# A nanobody against a bacterial cysteine methyltransferase

This site on a bacterial cysteine methyltransferase poses a mixed chemical problem. A helix lined with carboxylates lies beside loops rich in glycine, proline and aromatic rings, so a binder must replace water around both charged groups and exposed backbone. All structures and binding outcomes described here come from computation, and none has been measured.

Target: MTDAALDVDEAVFDAVDRIPPGRVSTYGAIGRLVGVGPRRVARALSRGGGAVAWYRVVRADGTAAEPVRARQMELLATEGVPVRNGRVDLAAVGWSG

Starting nanobody: EVQLLESGGGEVQPGGSLRLSCAASGFTFSASTLHWYRQAPGKQREWVSTITRKGITWYAESVKGRFTISRDNAKNTLYLQMSSLRAEDTAVYYCARPDYWNEEIAVWGQGTLVTVKP

Numbering is sequential along each chain, not by an antibody scheme. Each step changes nanobody residues in the working design, the best variant so far, and is judged against it.

## CDR2 and the acidic helix

Step 1 changes Thr52 to Asn in CDR2, where the threonine rests against the target's Asp17. The result is a large predicted loss, and the variant cannot be placed reliably on the target. The compact, branched threonine may fit a space that suits an amide poorly.

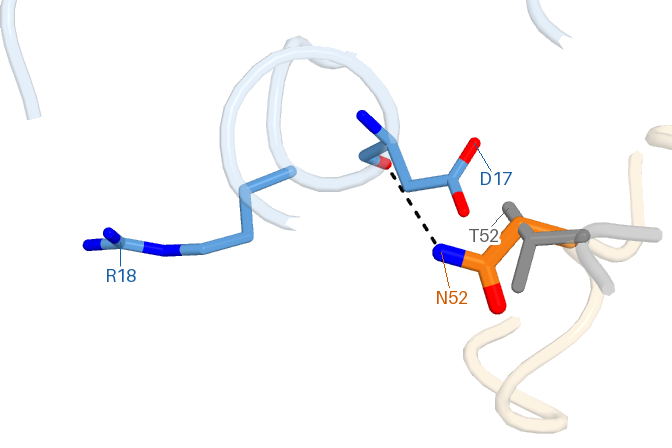
Thr52 to Asn near the target's Asp17 and Arg18, with the old side chain gray, the new one orange and target residues blue. In every panel, a dashed line is a polar contact in that particular model; some don't hold up in repeat predictions, and the text doesn't count them.

Step 2 combines Ile56 to Arg in CDR2 with Tyr100 to Trp in CDR3. Ile56 has no stable partner, while Tyr100 lies against the target's Leu45, Ser46, Gly49 and Trp54. The variant is about level by the score and is not kept. In a different pose, Arg56 forms salt bridges to the target's Glu10 and Asp14, and Trp100 meets its Gly49, Trp54 and Val68. The rearrangement may simply trade one set of interactions for another.

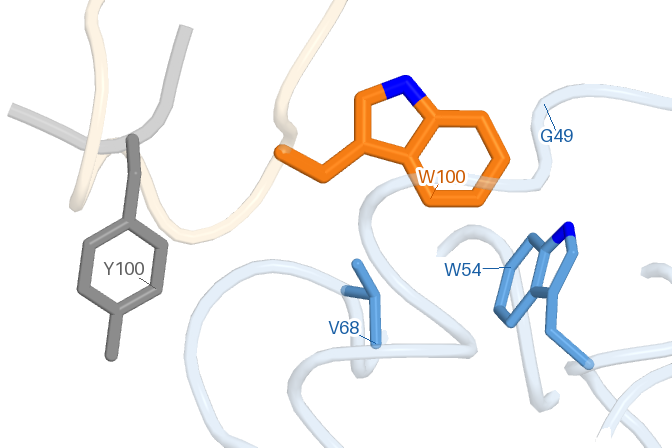
Tyr100 to Trp by the target's Gly49, Trp54 and Val68, with the old binder laid onto the new pose.

Step 3 pairs Thr52 to Asp, beside the target's Asp17, with Lys54 to Ser, replacing a lysine that bridges to its Glu10 and Asp14. The calculation strongly disfavors this and finds no dependable pose. Both changes make CDR2 less positive opposite an acidic helix, a plausible cause, though their shares cannot be separated.

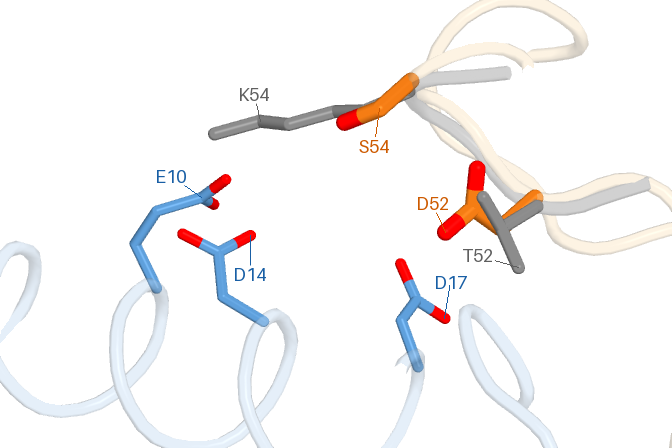
Lys54 to Ser and Thr52 to Asp, laid onto the earlier pose by the target's Glu10, Asp14 and Asp17.

Step 4 changes Arg53 to Glu. This CDR2 arginine forms salt bridges with the target's Glu10, Asp14 and Asp17 and leans on its Phe13. The variant is far inferior by the score, with no settled binding geometry. Reversing the charge probably turns attraction into repulsion.

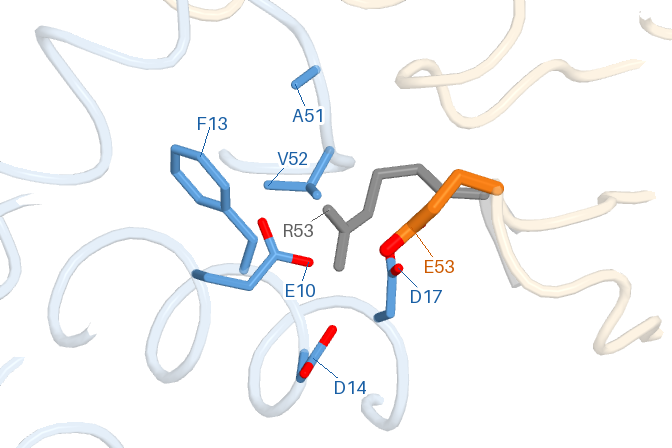
Arg53 to Glu, laid onto the earlier pose among the target's Glu10, Phe13, Asp14 and Asp17.

Step 5 takes the same Arg53 to Ser, along with Glu103 to Trp in CDR3, where the glutamate grazes the target's Arg71. A large predicted loss follows, and the pose is uncertain. Serine adds no negative charge, so losing the arginine's bridges may be enough, although the tryptophan could contribute.

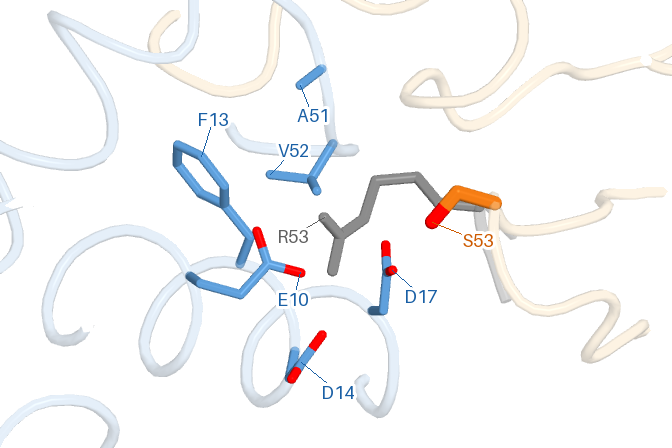
Arg53 to Ser, overlaid on the earlier pose with the target's Glu10, Phe13, Asp14 and Asp17.

## CDR3 and its neighboring loops

Step 6 changes Asp99 to Phe, at a position that lightly brushes the target's Gly49, Gly50 and Trp54. The calculation favors it, and it becomes the working design. Phe99 makes a backbone hydrogen bond to the target's Arg71, and the nanobody's framework residues Tyr37 and Trp47 settle against target Thr78. Meanwhile Tyr37 leaves target Leu75, and the nanobody's Pro98 leaves target Gly50 and Val52. The ring gains no clear packing of its own, so the benefit may come from reseating the loop or removing a poorly paired charge.

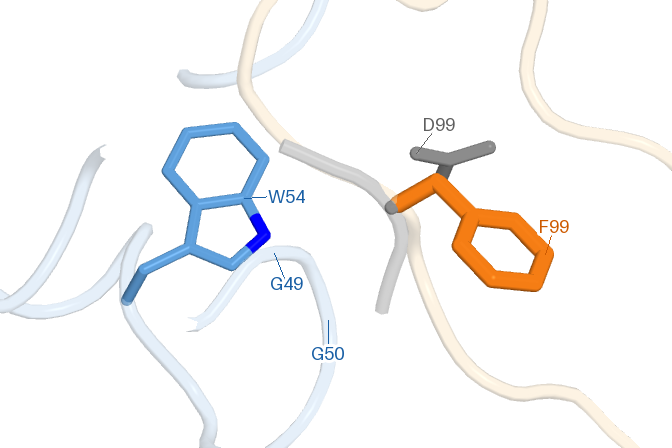
Asp99 to Phe beside the target's Gly49, Gly50 and Trp54.

Step 7 changes Glu103 to Arg, where the glutamate now has a backbone hydrogen bond to the target's Arg71. This is inferior by the score. Arg103 finds no lasting partner, and the nanobody's Tyr100 loses target Leu45. An acidic residue may hold the loop near the target's arginine better than a basic one.

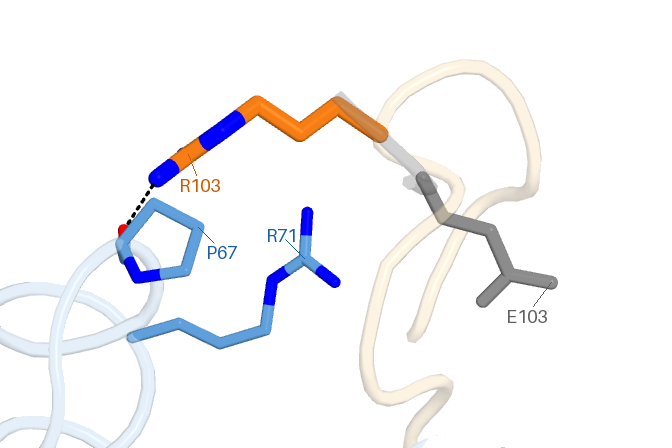
Glu103 to Arg near the target's Pro67 and Arg71.

Step 8 joins Arg53 to Gln with Tyr100 to Leu. The arginine bridges to the acidic helix, while the tyrosine covers the target's Leu45, Ser46, Gly49 and Trp54 and has a backbone hydrogen bond to its Arg71. The pair is heavily disfavored, and no credible complex emerges. Glutamine lacks the charge and leucine the flat ring, and either absence could matter.

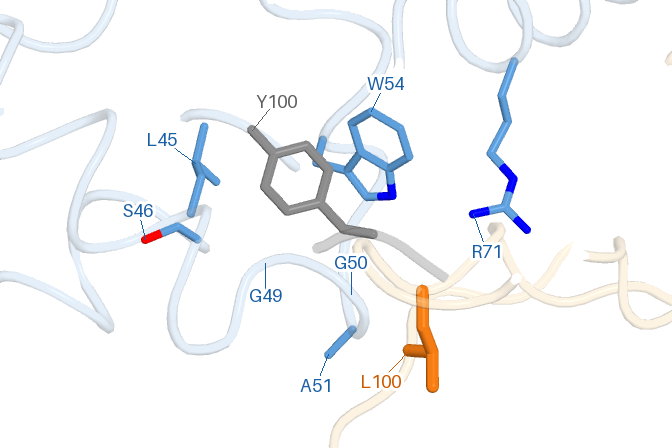
Tyr100 to Leu among the target's Leu45, Ser46, Gly49, Trp54 and Arg71.

Step 9 changes Lys54 to Tyr and Arg97 to Asn. The lysine pairs with the target's Glu10 and Asp14, and the CDR3 arginine lies on its Gly50. The predicted loss is large, leaving the nanobody's placement unresolved. Lost salt bridges would fit step 3, but neither step isolates the lysine.

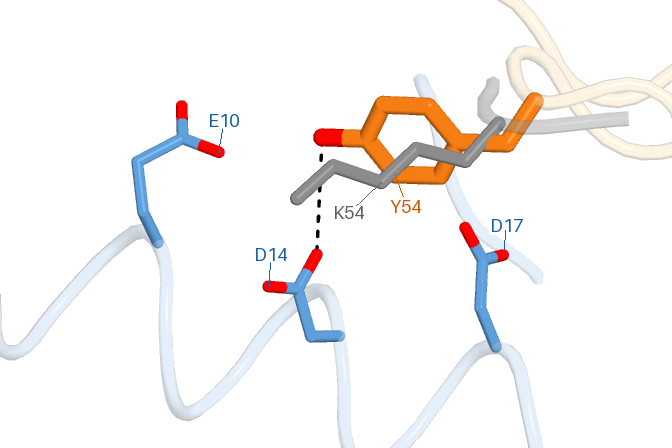
Lys54 to Tyr opposite the target's Glu10, Asp14 and Asp17.

Step 10 brings together Ser32 to Met in CDR1 and Glu103 to Trp. The serine skims the target's Ala51, and the glutamate has its backbone bond to target Arg71. The calculation disfavors the combination. Met32 packs against the target's Gly50 and Ala51, and Trp103 against its Pro67 and Val68. However, the nanobody's Phe99 trades its Arg71 bond for contact with target Trp54, and its Pro98 leaves target Tyr55. The added bulk may displace CDR3.

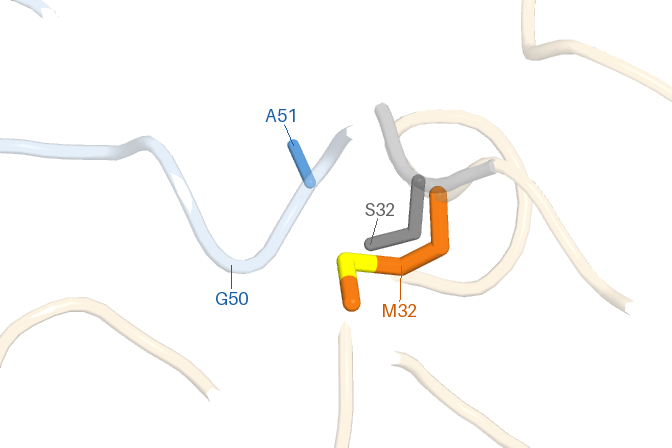
Ser32 to Met beside the target's Gly50 and Ala51.

Step 11 changes Lys54 to Arg, at the bridges to the target's Glu10 and Asp14, and Ala106 to Trp, where CDR3 just reaches target Arg71. The outcome is a predicted loss. Arg54 keeps the bridges and Trp106 meets target Leu75, but the nanobody's Phe99 loses its Arg71 bond. That suggests a disturbed CDR3, without clearing Arg54 of a part in it.

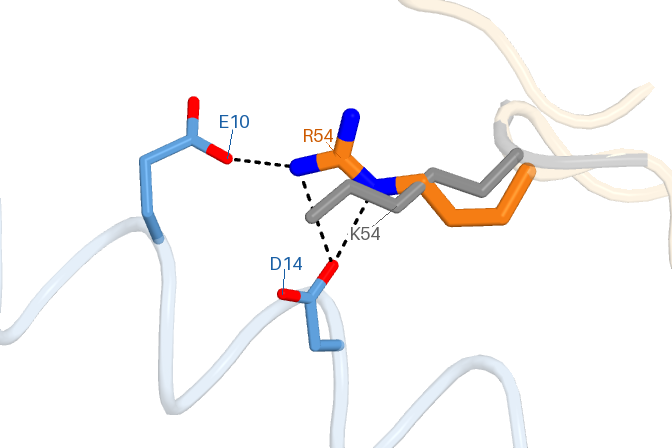
Lys54 to Arg with the target's Glu10 and Asp14.

Step 12 changes Pro98 to Phe and Phe99 to Leu. The proline sits against the target's Tyr55 and Leu75 with a backbone hydrogen bond to its Trp54, while Phe99 bonds to its Arg71. By the score, the variant is far inferior. Phe98 retains the packing, the Trp54 bond passes to Leu99, and framework Trp47 loses both its packing and its backbone bond with target Thr78. Proline's rigidity may help seat loop and framework together.

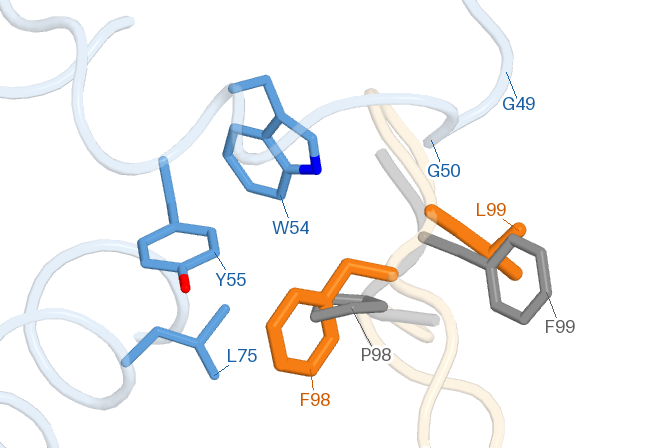
Pro98 to Phe and Phe99 to Leu near the target's Trp54, Tyr55 and Leu75.

Step 13 changes Asn102 to Ser and Ile105 to Gly, both in CDR3. The asparagine has no persistent contact, and the isoleucine by now only grazes the target's Arg71. This brings a large predicted gain, and both changes enter the working design. Neither new residue holds the target steadily, but the nanobody's Arg97 gains a hydrogen bond to the backbone of target Gly49, and its Arg53 reaches target Val52. Contacts at the changed positions do not explain the gain; smaller residues may let the loop relax.

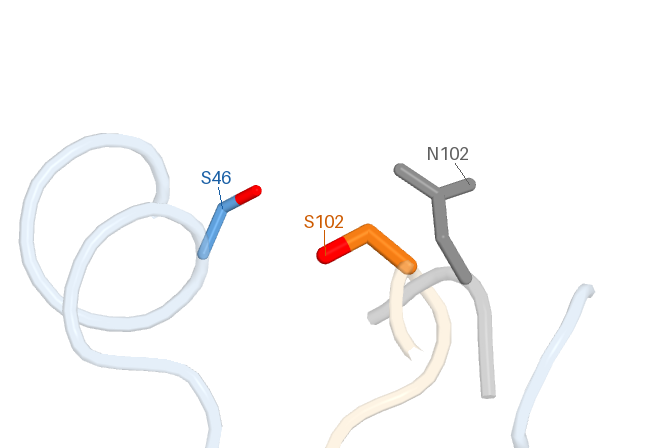
Asn102 to Ser, shown with the target's Ser46.

## The aromatic contacts and CDR1

Step 14 combines Trp58 to Ile in CDR2 with Phe99 to Trp. Trp58 lies across the target's Pro20 and Pro21, while Phe99 now only brushes its Trp54 and Arg71. The calculation strongly disfavors the variant and gives no trustworthy pose. Aromatic faces stack well on prolines, so that packing may be missed, or the larger ring at 99 may crowd CDR3.

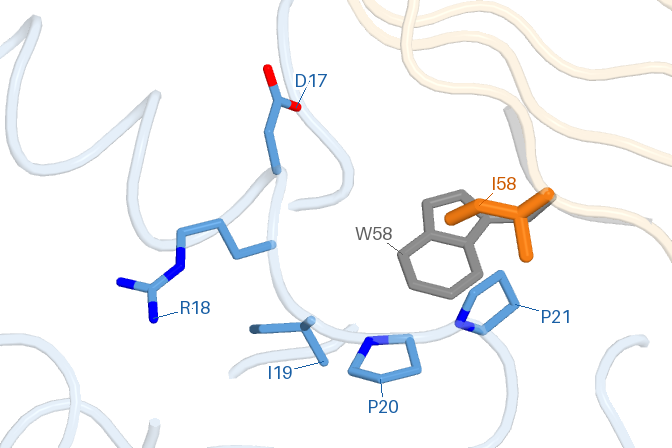
Trp58 to Ile, laid onto the earlier pose by the target's Pro20 and Pro21.

Step 15 returns the lightly engaged Phe99 to Asp and changes Trp101 to Ser, where the tryptophan contacts the target's Ser46 and Pro67. The pair is inferior by the score. Ser101 has no steady partner, and Asp99 only skims the surface. The nanobody's Arg97 and Pro98 also lose their hydrogen bonds to target Gly49 and Trp54, respectively. One or both rings probably help position the loop.

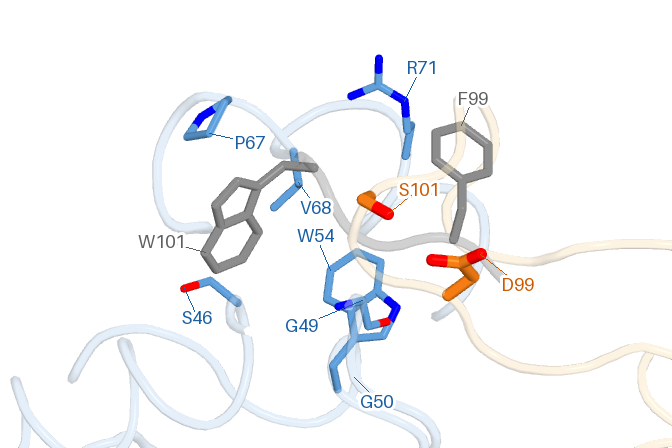
Trp101 to Ser and Phe99 to Asp near the target's Ser46, Gly49, Trp54 and Pro67.

Step 16 changes Ser32 to Val and Thr33 to Ala in CDR1. The serine just reaches the target's Ala51, while the threonine pairs backbone to backbone with that alanine and hydrogen-bonds to target Asp17. A large predicted loss results. Val32 packs against Ala51 and Ala33 keeps the backbone pairing, but the Asp17 bond disappears, as does CDR3 packing on target Gly49 and Gly50. The missing threonine hydroxyl is a likely contributor, though it is not tested alone.

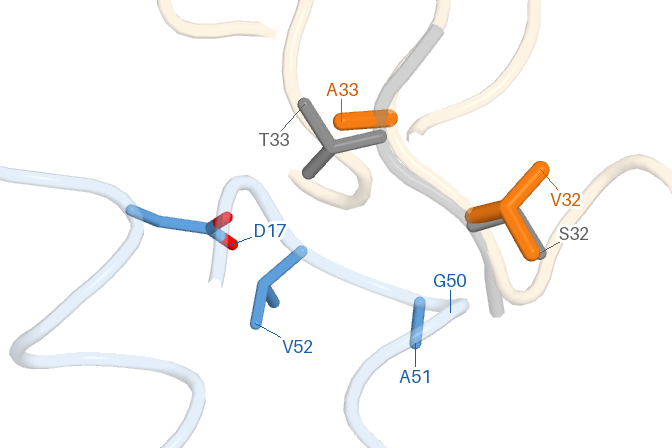
Thr33 to Ala and Ser32 to Val beside the target's Asp17, Gly50, Ala51 and Val52.

## The interface as a whole

The best design is that of step 13, carrying Asp99 to Phe, Asn102 to Ser and Ile105 to Gly. It is far superior to the start by the score, and its interface is predicted with confidence.

Final nanobody: EVQLLESGGGEVQPGGSLRLSCAASGFTFSASTLHWYRQAPGKQREWVSTITRKGITWYAESVKGRFTISRDNAKNTLYLQMSSLRAEDTAVYYCARPFYWSEEGAVWGQGTLVTVKP

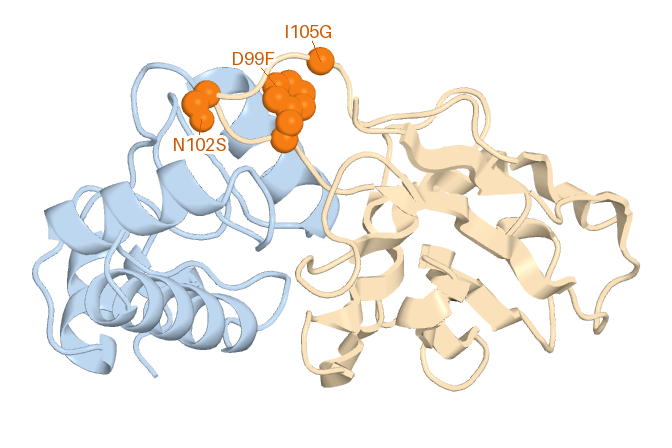
The final complex, with the target pale blue, the binder pale orange and side chains that differ from the start as orange spheres.

The predictions favor positive charge facing the target's Glu10, Asp14 and Asp17, supplied by the nanobody's Arg53 and Lys54, with small hydroxyl-bearing Thr33 and Thr52 alongside. They also favor keeping the binder's rings: Trp58 over the target's Pro20 and Pro21, Tyr37 and Trp47 at its Thr78, and Tyr100 and Trp101 around its Ser46. Much of the support for individual rings comes from contacts or paired changes.

In CDR3, the calculation prefers Arg97 and Pro98 hydrogen-bonded to the target, phenylalanine over aspartate at 99, glutamate at 103, and small residues at 102 and 105 taken together. It argues against making CDR2 more acidic, stripping polar partners from the target's Asp17, and adding bulk that gains packing at the expense of backbone hydrogen bonds.